# A minibinder on the methionine patch of an ASCH domain

A methionine juts from a helix of the ASCH domain-containing protein of Leeuwenhoekiella blandensis, offering a long, flexible, greasy side chain to anything that docks there. An 83-residue minibinder was designed against this surface and then mutated one position at a time, each mutant being compared with the best design so far, its parent. Every structure and outcome here was computed from models of the complex and its interface, and none was measured.

Target sequence: MLGCVILKMVLGFKKQFVEKIKAGSKKHTIREDKKNRWKVGNKIHFATGIRTKAYNQFADGVCTLIEPFEVKYKYEDRKTTANVFVNNELLGQAIWFDCKLKSSSFSVDMLSANDGFTRTNDFFDWFDKDFKGKLIHWDLH

Starting binder: MKKAVRVNIEKLTEEQREKMRKVFADFVERFEATNLEGPPEFKSEEEAAYAFLNAAVNLLAKGRSVPGSEAQQELAESILKQQ

Backbone model:
């Protein structure tokens, strides 16, 4: 096992992210990693259709940075707040009133853009409840 | 983790300020952020562009990438070296 510590990781993506990854506008992904399997230096195969016969690797790269990531939601009367943490430090927040996004930190907007979304609200449609995992960065080959 | 970095706007050259405005305008074109539609906490588009630059510089100081072009990356890097 020790000789296999630098292992290949397969990351599956929906087709909408393929061109953004290739173009470099999607710079990271956020995944659960309860067993702490991700390590800097892991080789990455970027693919669509994982677990299907339509499996298609469309890029490869290497993991360059791994950061603990968390979203914590706070629900109040007519207000919902998403607090976003990276490396156990508050990155920023997003706030909805009556289910309409009313404000977000620029740091959260940048995170959303780097994760391949064109609107902050779309990012939170994906992460629509409390979440804990890793922010995984890469360099493409 | 590092504390927040505050970009000194008075030390920006006019060329850097033009790049700051361009980078912000380009981001707004591609990304629908709530704060970019004239939020109450910014007195002007210039102030919003500055806040955006400051956020980008802080992402770099923490080893995070910034969205956008090489020009955006280069501007943030040059500012971080100054500070």
């Amino acid at each position: 096992m020790l000789g296999c510590v630098i292992l290949k990781m397969v990351l599956g993506f929906k087709k909408q992210f393929v061109e953004k990854i290739k173009a470099g506008s999607k710079k990271h992904t956020i995944r659960e990693d309860k067993k702490n399997r991700w390590k800097v230096g892991n080789k990455i195969h970027f693919a669509t259709g994982i677990r299907t016969k339509a499996y298609n690797q469309f890029a490869d790269g290497v993991c360059t940075l791994i950061e603990p990531f968390e979203v914590k939601y706070k629900y109040e009367d007519r207000k919902t707040t998403a607090n976003v943490f990276v490396n156990n430090e508050l990155l920023g927040q997003a706030i909805w009133f009556d289910c309409k996004l009313k404000s977000s930190s620029f740091s959260v907007d940048m995170l959303s853009a780097n994760d391949g979304f064109t609107r902050t609200n779309d990012f939170f449609d994906w992460f629509d409840k409390d979440f804990k995992g890793k922010l995984i960065h890469w360099d493409l080959h | 983790m590092k504390k927040a970095v505050r970009v000194n706007i008075e030390k920006l050259t006019e060329e850097q300020r033009e790049k700051m405005r361009k980078v912000f305008a380009d981001f707004v074109e591609r990304f629908e952020a709530t704060n970019l539609e004239g939020p109450p906490e910014f007195k002007s588009e210039e102030e919003a562009a500055y806040a955006f630059l400051n956020a980008a510089v802080n992402l770099l100081a923490k080893g995070r990438s910034v969205p956008g072009s090489e020009a955006q990356q280069e501007l943030a890097e040059s500012i971080l070296k100054q500070q």

The methionine was Met110, and the target's Phe106 lay one helical turn away. The starting binder covered the pair mainly with its second helix, while its first helix reached Phe106, Asp109 and Ala113. The loops after these helices met the more polar surroundings.

## The target helix and its flanks

A55R made predicted affinity fall sharply. In the parent, Ala55 on the binder's second helix rested against the target's Met110, whereas the arginine mutant could not be placed on the target with any confidence. A long, charged side chain probably found neither room nor a partner where a methyl group had been enough.

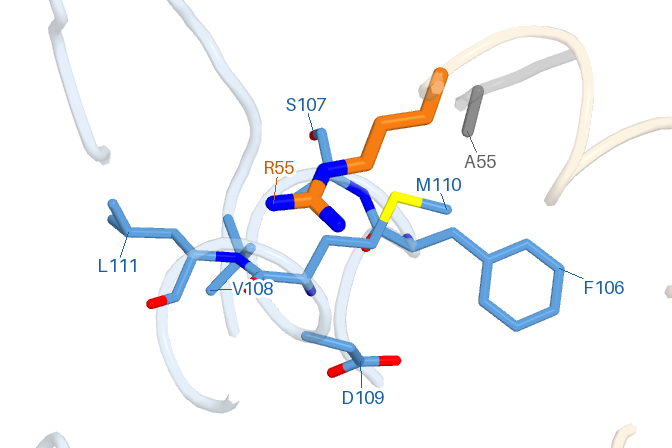
A55R laid onto the parent's pose near target residues Phe106, Ser107 and Met110, with the old side chain gray, the new one orange and the target's residues blue. Only one of the repeated predictions is pictured each time, with dashes for its possible hydrogen bonds; the description keeps to bonds found in a majority of the models.

S65H left predicted affinity about where it was. Ser65, in the loop after the binder's second helix, used its backbone to hydrogen-bond to the target's Asn114. Histidine kept that bond and also leaned on the target's Lys27 and His137, but the extra contact brought no clear benefit. Ser65 stayed.

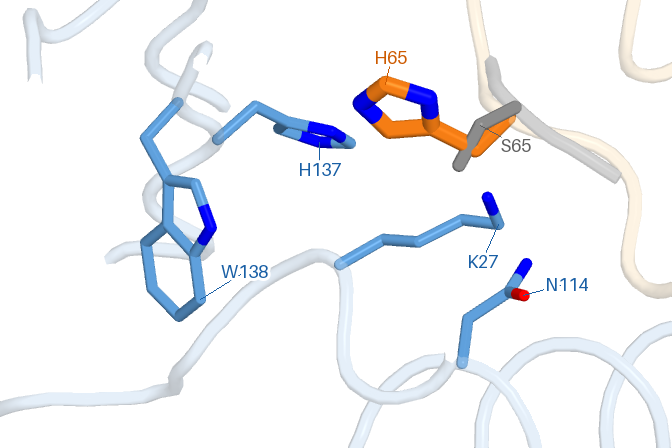
S65H with target residues Lys27, Asn114 and His137.

With N35I, the binder was predicted to bind about as well as before. Asn35, in the loop after the first helix, had made a hydrogen bond to the backbone of the target's Ser104. Isoleucine, whose side chain cannot form one, only grazed Lys102 and Ser104. That bond seemed dispensable, and the mutation was not kept.

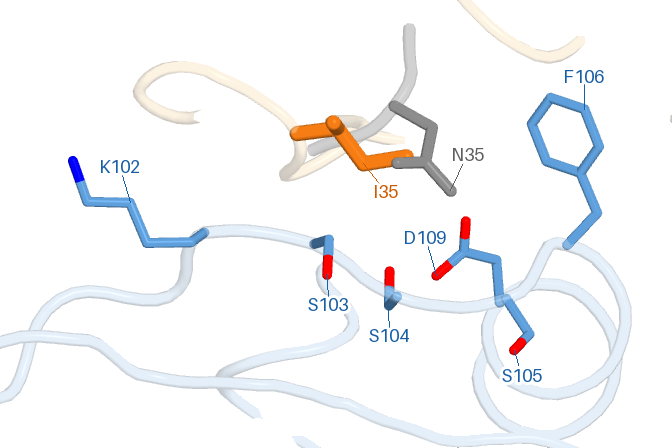
N35I beside the target's Lys102, Ser103 and Ser104.

F27H was far less likely to bind, by the model. Phe27 on the binder's first helix had lain against the target's Asp109 and Ala113, and with histidine no reliable complex emerged. The smaller, more polar ring was presumably a poor substitute for a hydrophobic one, whether in covering the target helix or in supporting the binder's own fold.

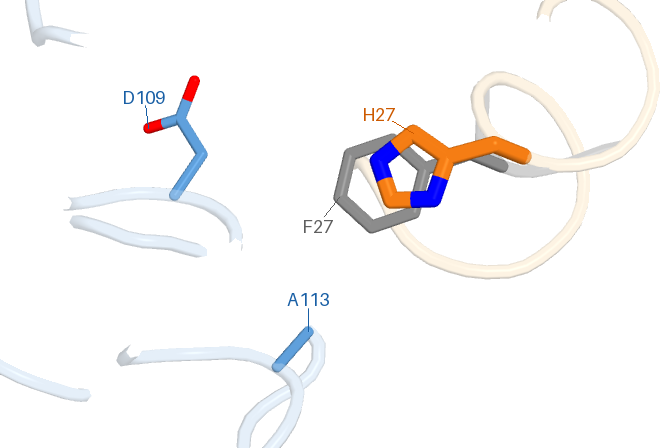
F27H laid onto the parent's pose, with the target's Asp109 and Ala113.

A55H also had a much lower predicted affinity. Alanine's snug contact with the target's Met110 gave way to an uncertain docking. Histidine is shorter than arginine and mostly uncharged, so the two results together suggested that charge alone was not the problem, and that this spot had little tolerance for bulky, polar groups.

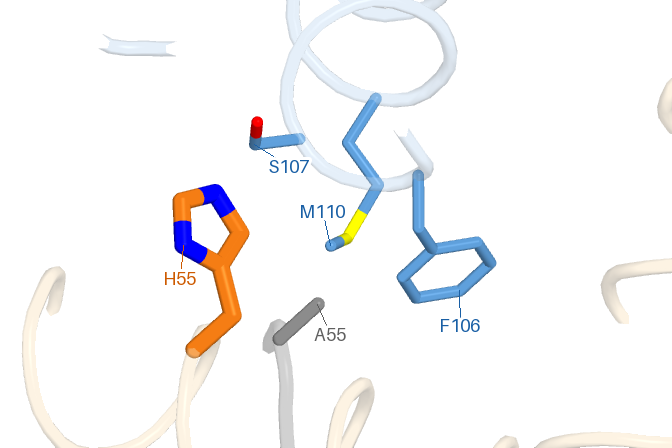
A55H near the target's Phe106, Ser107 and Met110.

## Backbone hydrogen bonds in the loops

E32D made no real difference to predicted affinity. The binder's Glu32 had formed a backbone-to-backbone hydrogen bond with the target's Thr118, and had both packed against Arg119 and paired with its charge. Aspartate, one carbon shorter, lost the salt bridge but kept the rest. The ion pair apparently added little, as is common at a wet edge, and the parent kept Glu32.

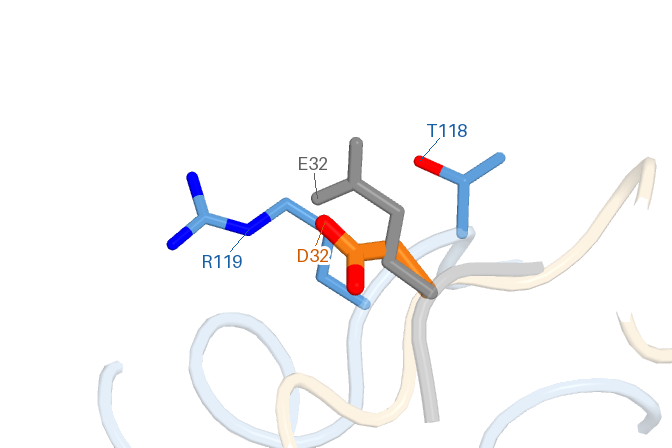
E32D with the target's Thr118 and Arg119.

S65G was predicted to bind far worse. Glycine could in principle have made the same backbone hydrogen bond to the target's Asn114 as serine, yet the model found no convincing pose. Since histidine had been tolerated, the serine hydroxyl was unlikely to be the missing piece. More plausibly, glycine's freedom loosened the loop that presented the bond.

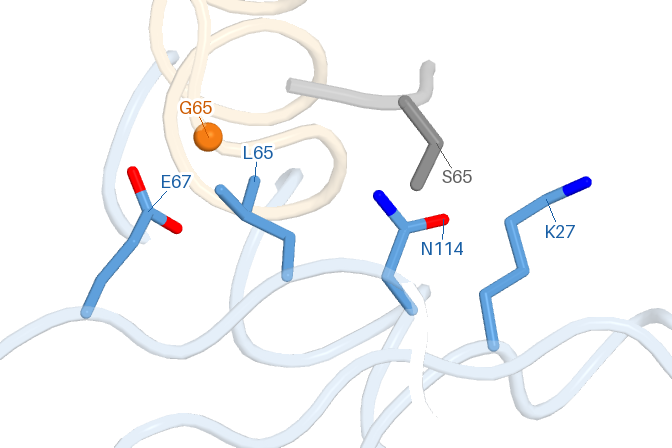
S65G laid onto the parent's pose, near the target's Lys27, Leu65, Glu67 and Asn114.

## The binder's second helix

F52Y lowered predicted affinity. Phe52 had touched both Phe106 and Met110 of the target, and adding a hydroxyl left the binder's placement in doubt. In such a nonpolar setting, the hydroxyl may have been crowded or buried without a hydrogen-bonding partner.

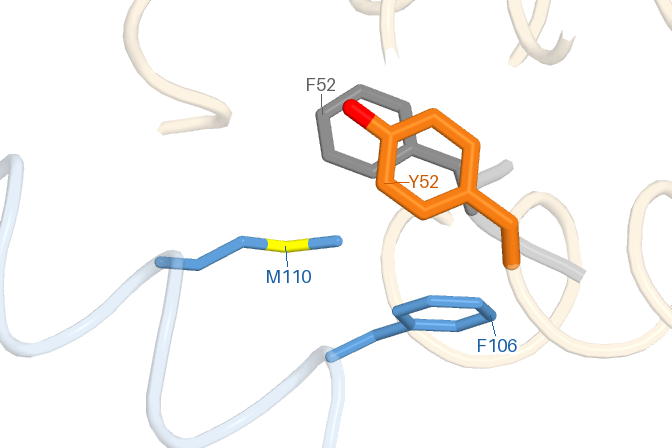
F52Y with the target's Phe106 and Met110.

For F52I, predicted affinity was far lower than the parent's. Again, no trustworthy pose replaced the contacts with the target's Phe106 and Met110. Isoleucine is hydrophobic but branched and shorter, so greasiness alone evidently did not suffice. Taken with tyrosine's milder loss, this pointed to a need for a flat ring with a nonpolar tip.

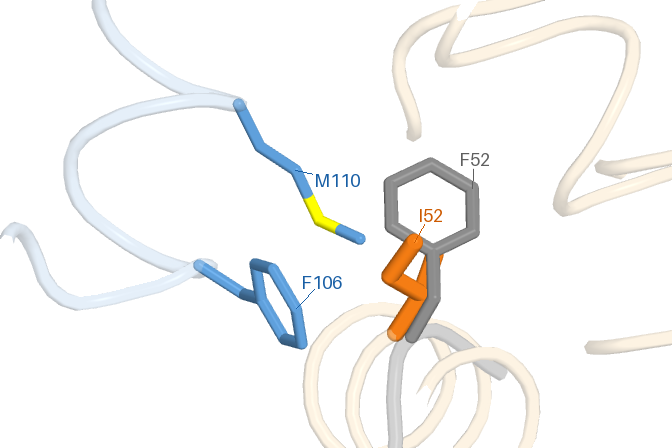
F52I with the target's Phe106 and Met110.

L59F raised predicted affinity by a wide margin. Leu59 had reached only Met110 on the target, while phenylalanine kept that contact and extended to Leu91, Ser107 and Leu111. The ring probably filled a mostly hydrophobic hollow that leucine had left partly empty.

The interface shifted elsewhere too. The binder's Glu37 gained a salt bridge with the target's Lys102, its Arg64 met the target's His137, and its Phe31 lost touch with the target's Phe117. This mutant became the parent.

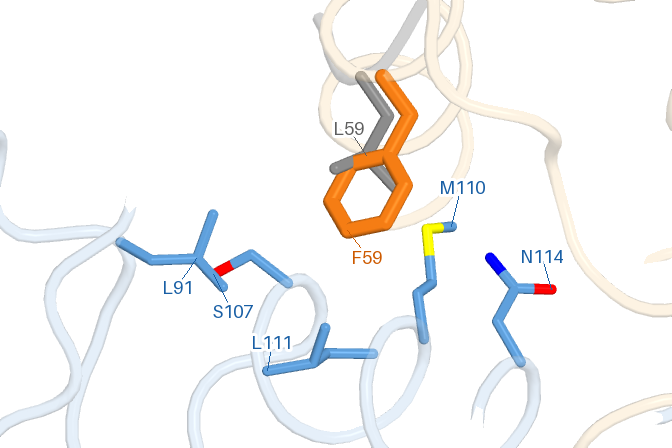
L59F among the target's Leu91, Ser107, Met110 and Leu111.

## The loops and the first helix

L36A, made with Phe59 in place, was predicted to bind better. The binder's Leu36 had only brushed the target's Leu101 and Lys102, and alanine made no lasting contact at all. The new salt bridge from Glu37 to Lys102 also disappeared. These contacts did not explain the gain, though shedding a poorly packed leucine may have let the loop settle. The mutation was carried forward, giving a parent with L59F+L36A.

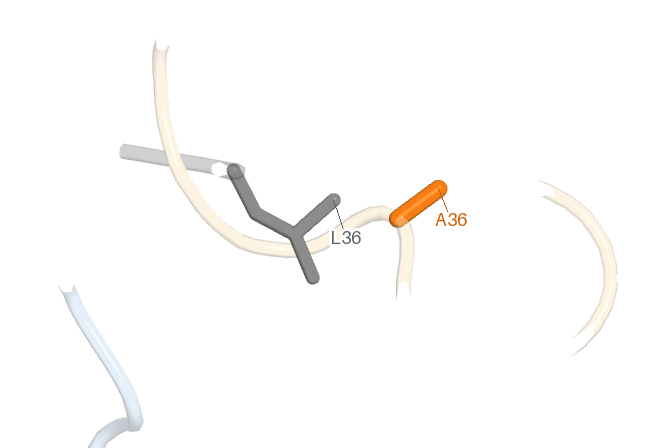
L36A with the old binder laid onto the new pose and no target residue close enough to be drawn.

S65G, tried on this new parent, again sent predicted affinity steeply down. Ser65 by then rested on the target's Lys27 as well as bonding to Asn114, and with glycine the docking was once more unresolved. Better packing elsewhere had not made up for what was probably a slackened loop.

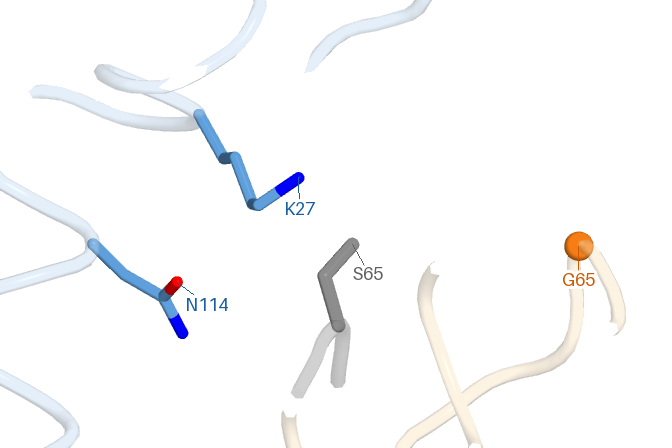
S65G laid onto the parent's pose, with the target's Lys27 and Asn114.

F27D left the binder much less likely to bind, according to the model. In this parent, Phe27 packed against the target's Asp109, and the mutant yielded no dependable complex. Aspartate removed the ring and would have put one negative charge near another. Repulsion may have contributed, but histidine had also fared badly, so the loss of a large hydrophobic group was the likelier common cause.

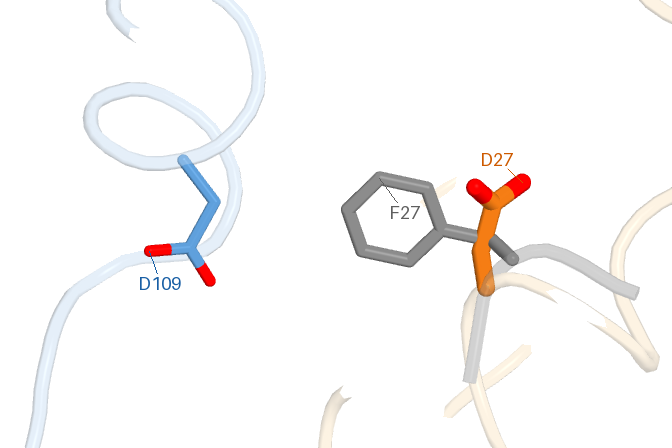
F27D laid onto the parent's pose, next to the target's Asp109.

## Around the rim of the site

Predicted affinity hardly moved with A51N. Ala51 on the binder's second helix touched the target's Phe106, and asparagine did the same. Unlike position 55 a turn away, this position accepted a larger, polar side chain, perhaps because the amide could stay near solvent. Alanine was retained.

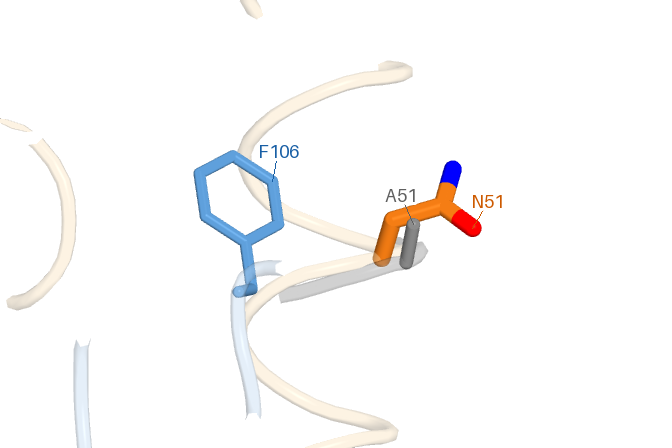
A51N against the target's Phe106.

G38S was about as likely to bind as its parent, by the model. Glycine and serine alike barely reached the target's Lys102 from the binder's loop. Little seemed to depend on that glancing contact, and the parent stayed as it was.

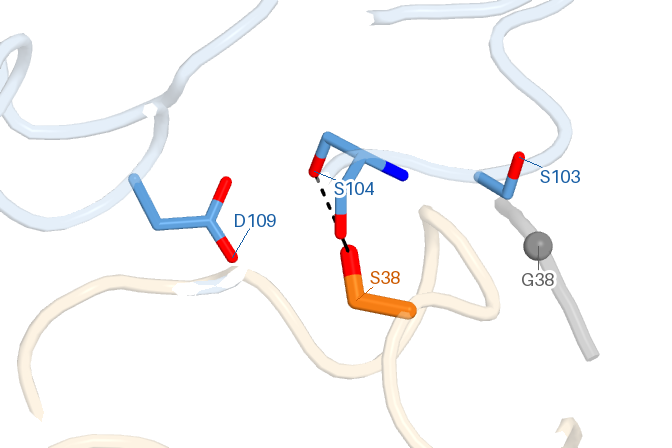
G38S with the old binder laid onto the new pose, near the target's Ser103, Ser104 and Asp109.

With A33G, predicted affinity rose. Ala33 had no persistent contact with the target, while glycine came lightly up against Leu101, Ser104, Asp109 and Thr120. Such faint contacts were a thin explanation by themselves. Removing the methyl group may have let the binder's loop bend closer to the surface, in contrast to glycine's apparent effect at position 65. A33G joined the parent.

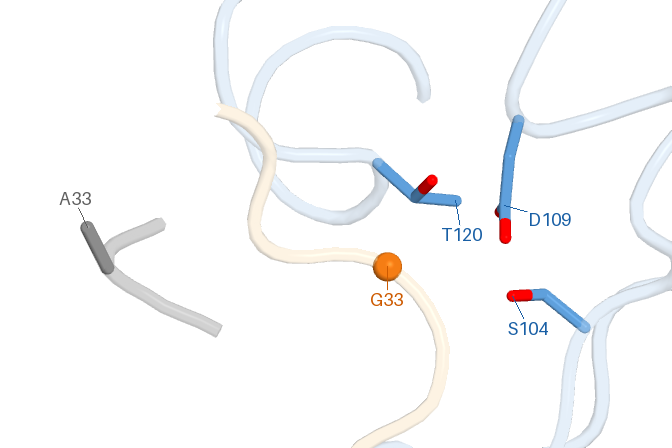
A33G with the old binder laid onto the new pose, beside the target's Ser104, Asp109 and Thr120.

K62R held predicted affinity roughly level. Lys62 on the binder's second helix formed a salt bridge with the target's Glu89, and arginine preserved it. Either positive group appeared to serve, so lysine remained.

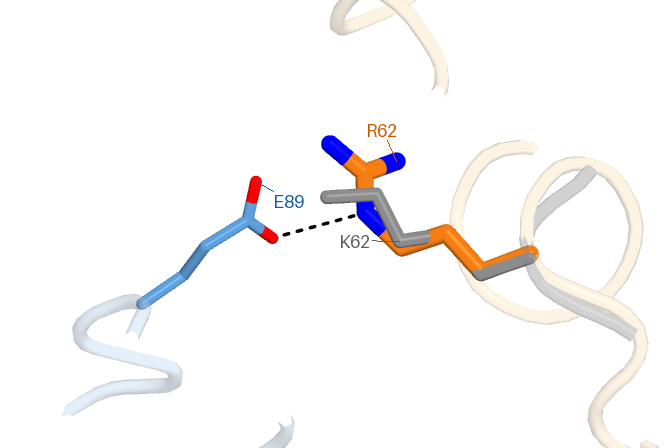
K62R with the target's Glu89.

A4P had no appreciable effect on predicted affinity. Near the binder's N-terminus, neither alanine nor proline made steady contact with the target, so stiffening the backbone there probably had little bearing on the interface. The mutation was left out.

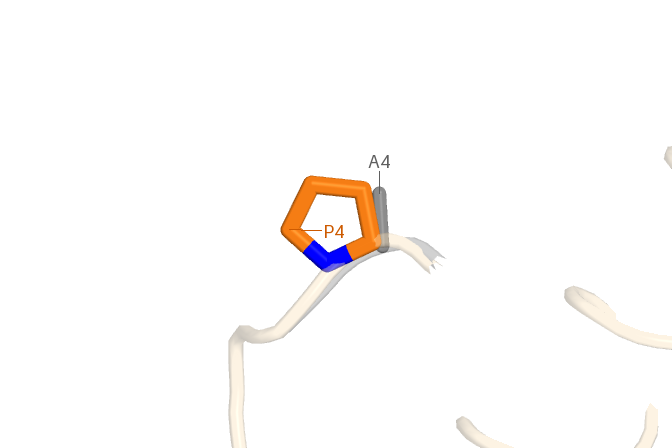
A4P, with no target residue close enough to be drawn.

## The interface as a whole

The best design carried A33G+L36A+L59F. It was predicted to bind far better than the starting binder, and its interface was modelled with confidence. In its reshaped loop, Glu32 made backbone hydrogen bonds to the target's Thr118 and Thr120, Thr34 bonded to the target's Ser104, and Glu37 paired with the target's Lys100.

Final binder: MKKAVRVNIEKLTEEQREKMRKVFADFVERFEGTNAEGPPEFKSEEEAAYAFLNAAVNFLAKGRSVPGSEAQQELAESILKQQ

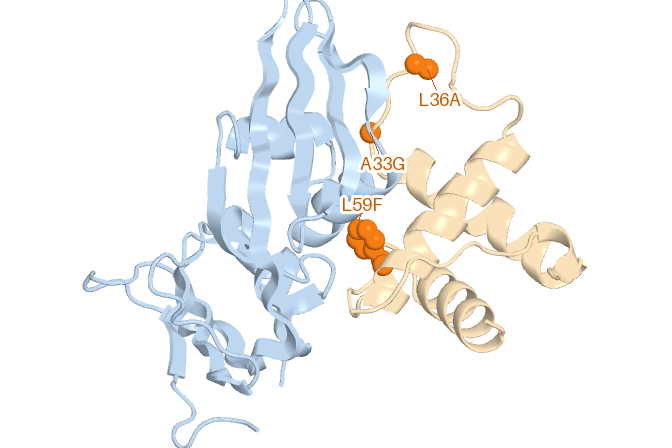
The final complex, with the target pale blue, the binder pale orange and the side chains that differ from the start as orange spheres.

For this target, the predictions favored closely fitted hydrophobic cover over its Phe106 and Met110. That meant phenylalanine at binder position 52 to span them, at 59 to reach on to Leu91 and Leu111, and at 27 to lie along Asp109 and Ala113, with a small alanine at 55. The binder's Phe24, Phe31, Phe42, Ala56 and Pro67 also lined the site, but were never varied.

In the loops, the models preferred glycine at 33, alanine over leucine at 36, and serine or histidine at 65, whose backbone met the target's Asn114. Salt bridges ringed the site, although the one from position 32 could be lost at no evident cost, and lysine and arginine did equally well at 62. The changes to avoid, by these predictions, were polar replacements at 27, bulky polar groups at 55, tyrosine or isoleucine at 52, and glycine at 65.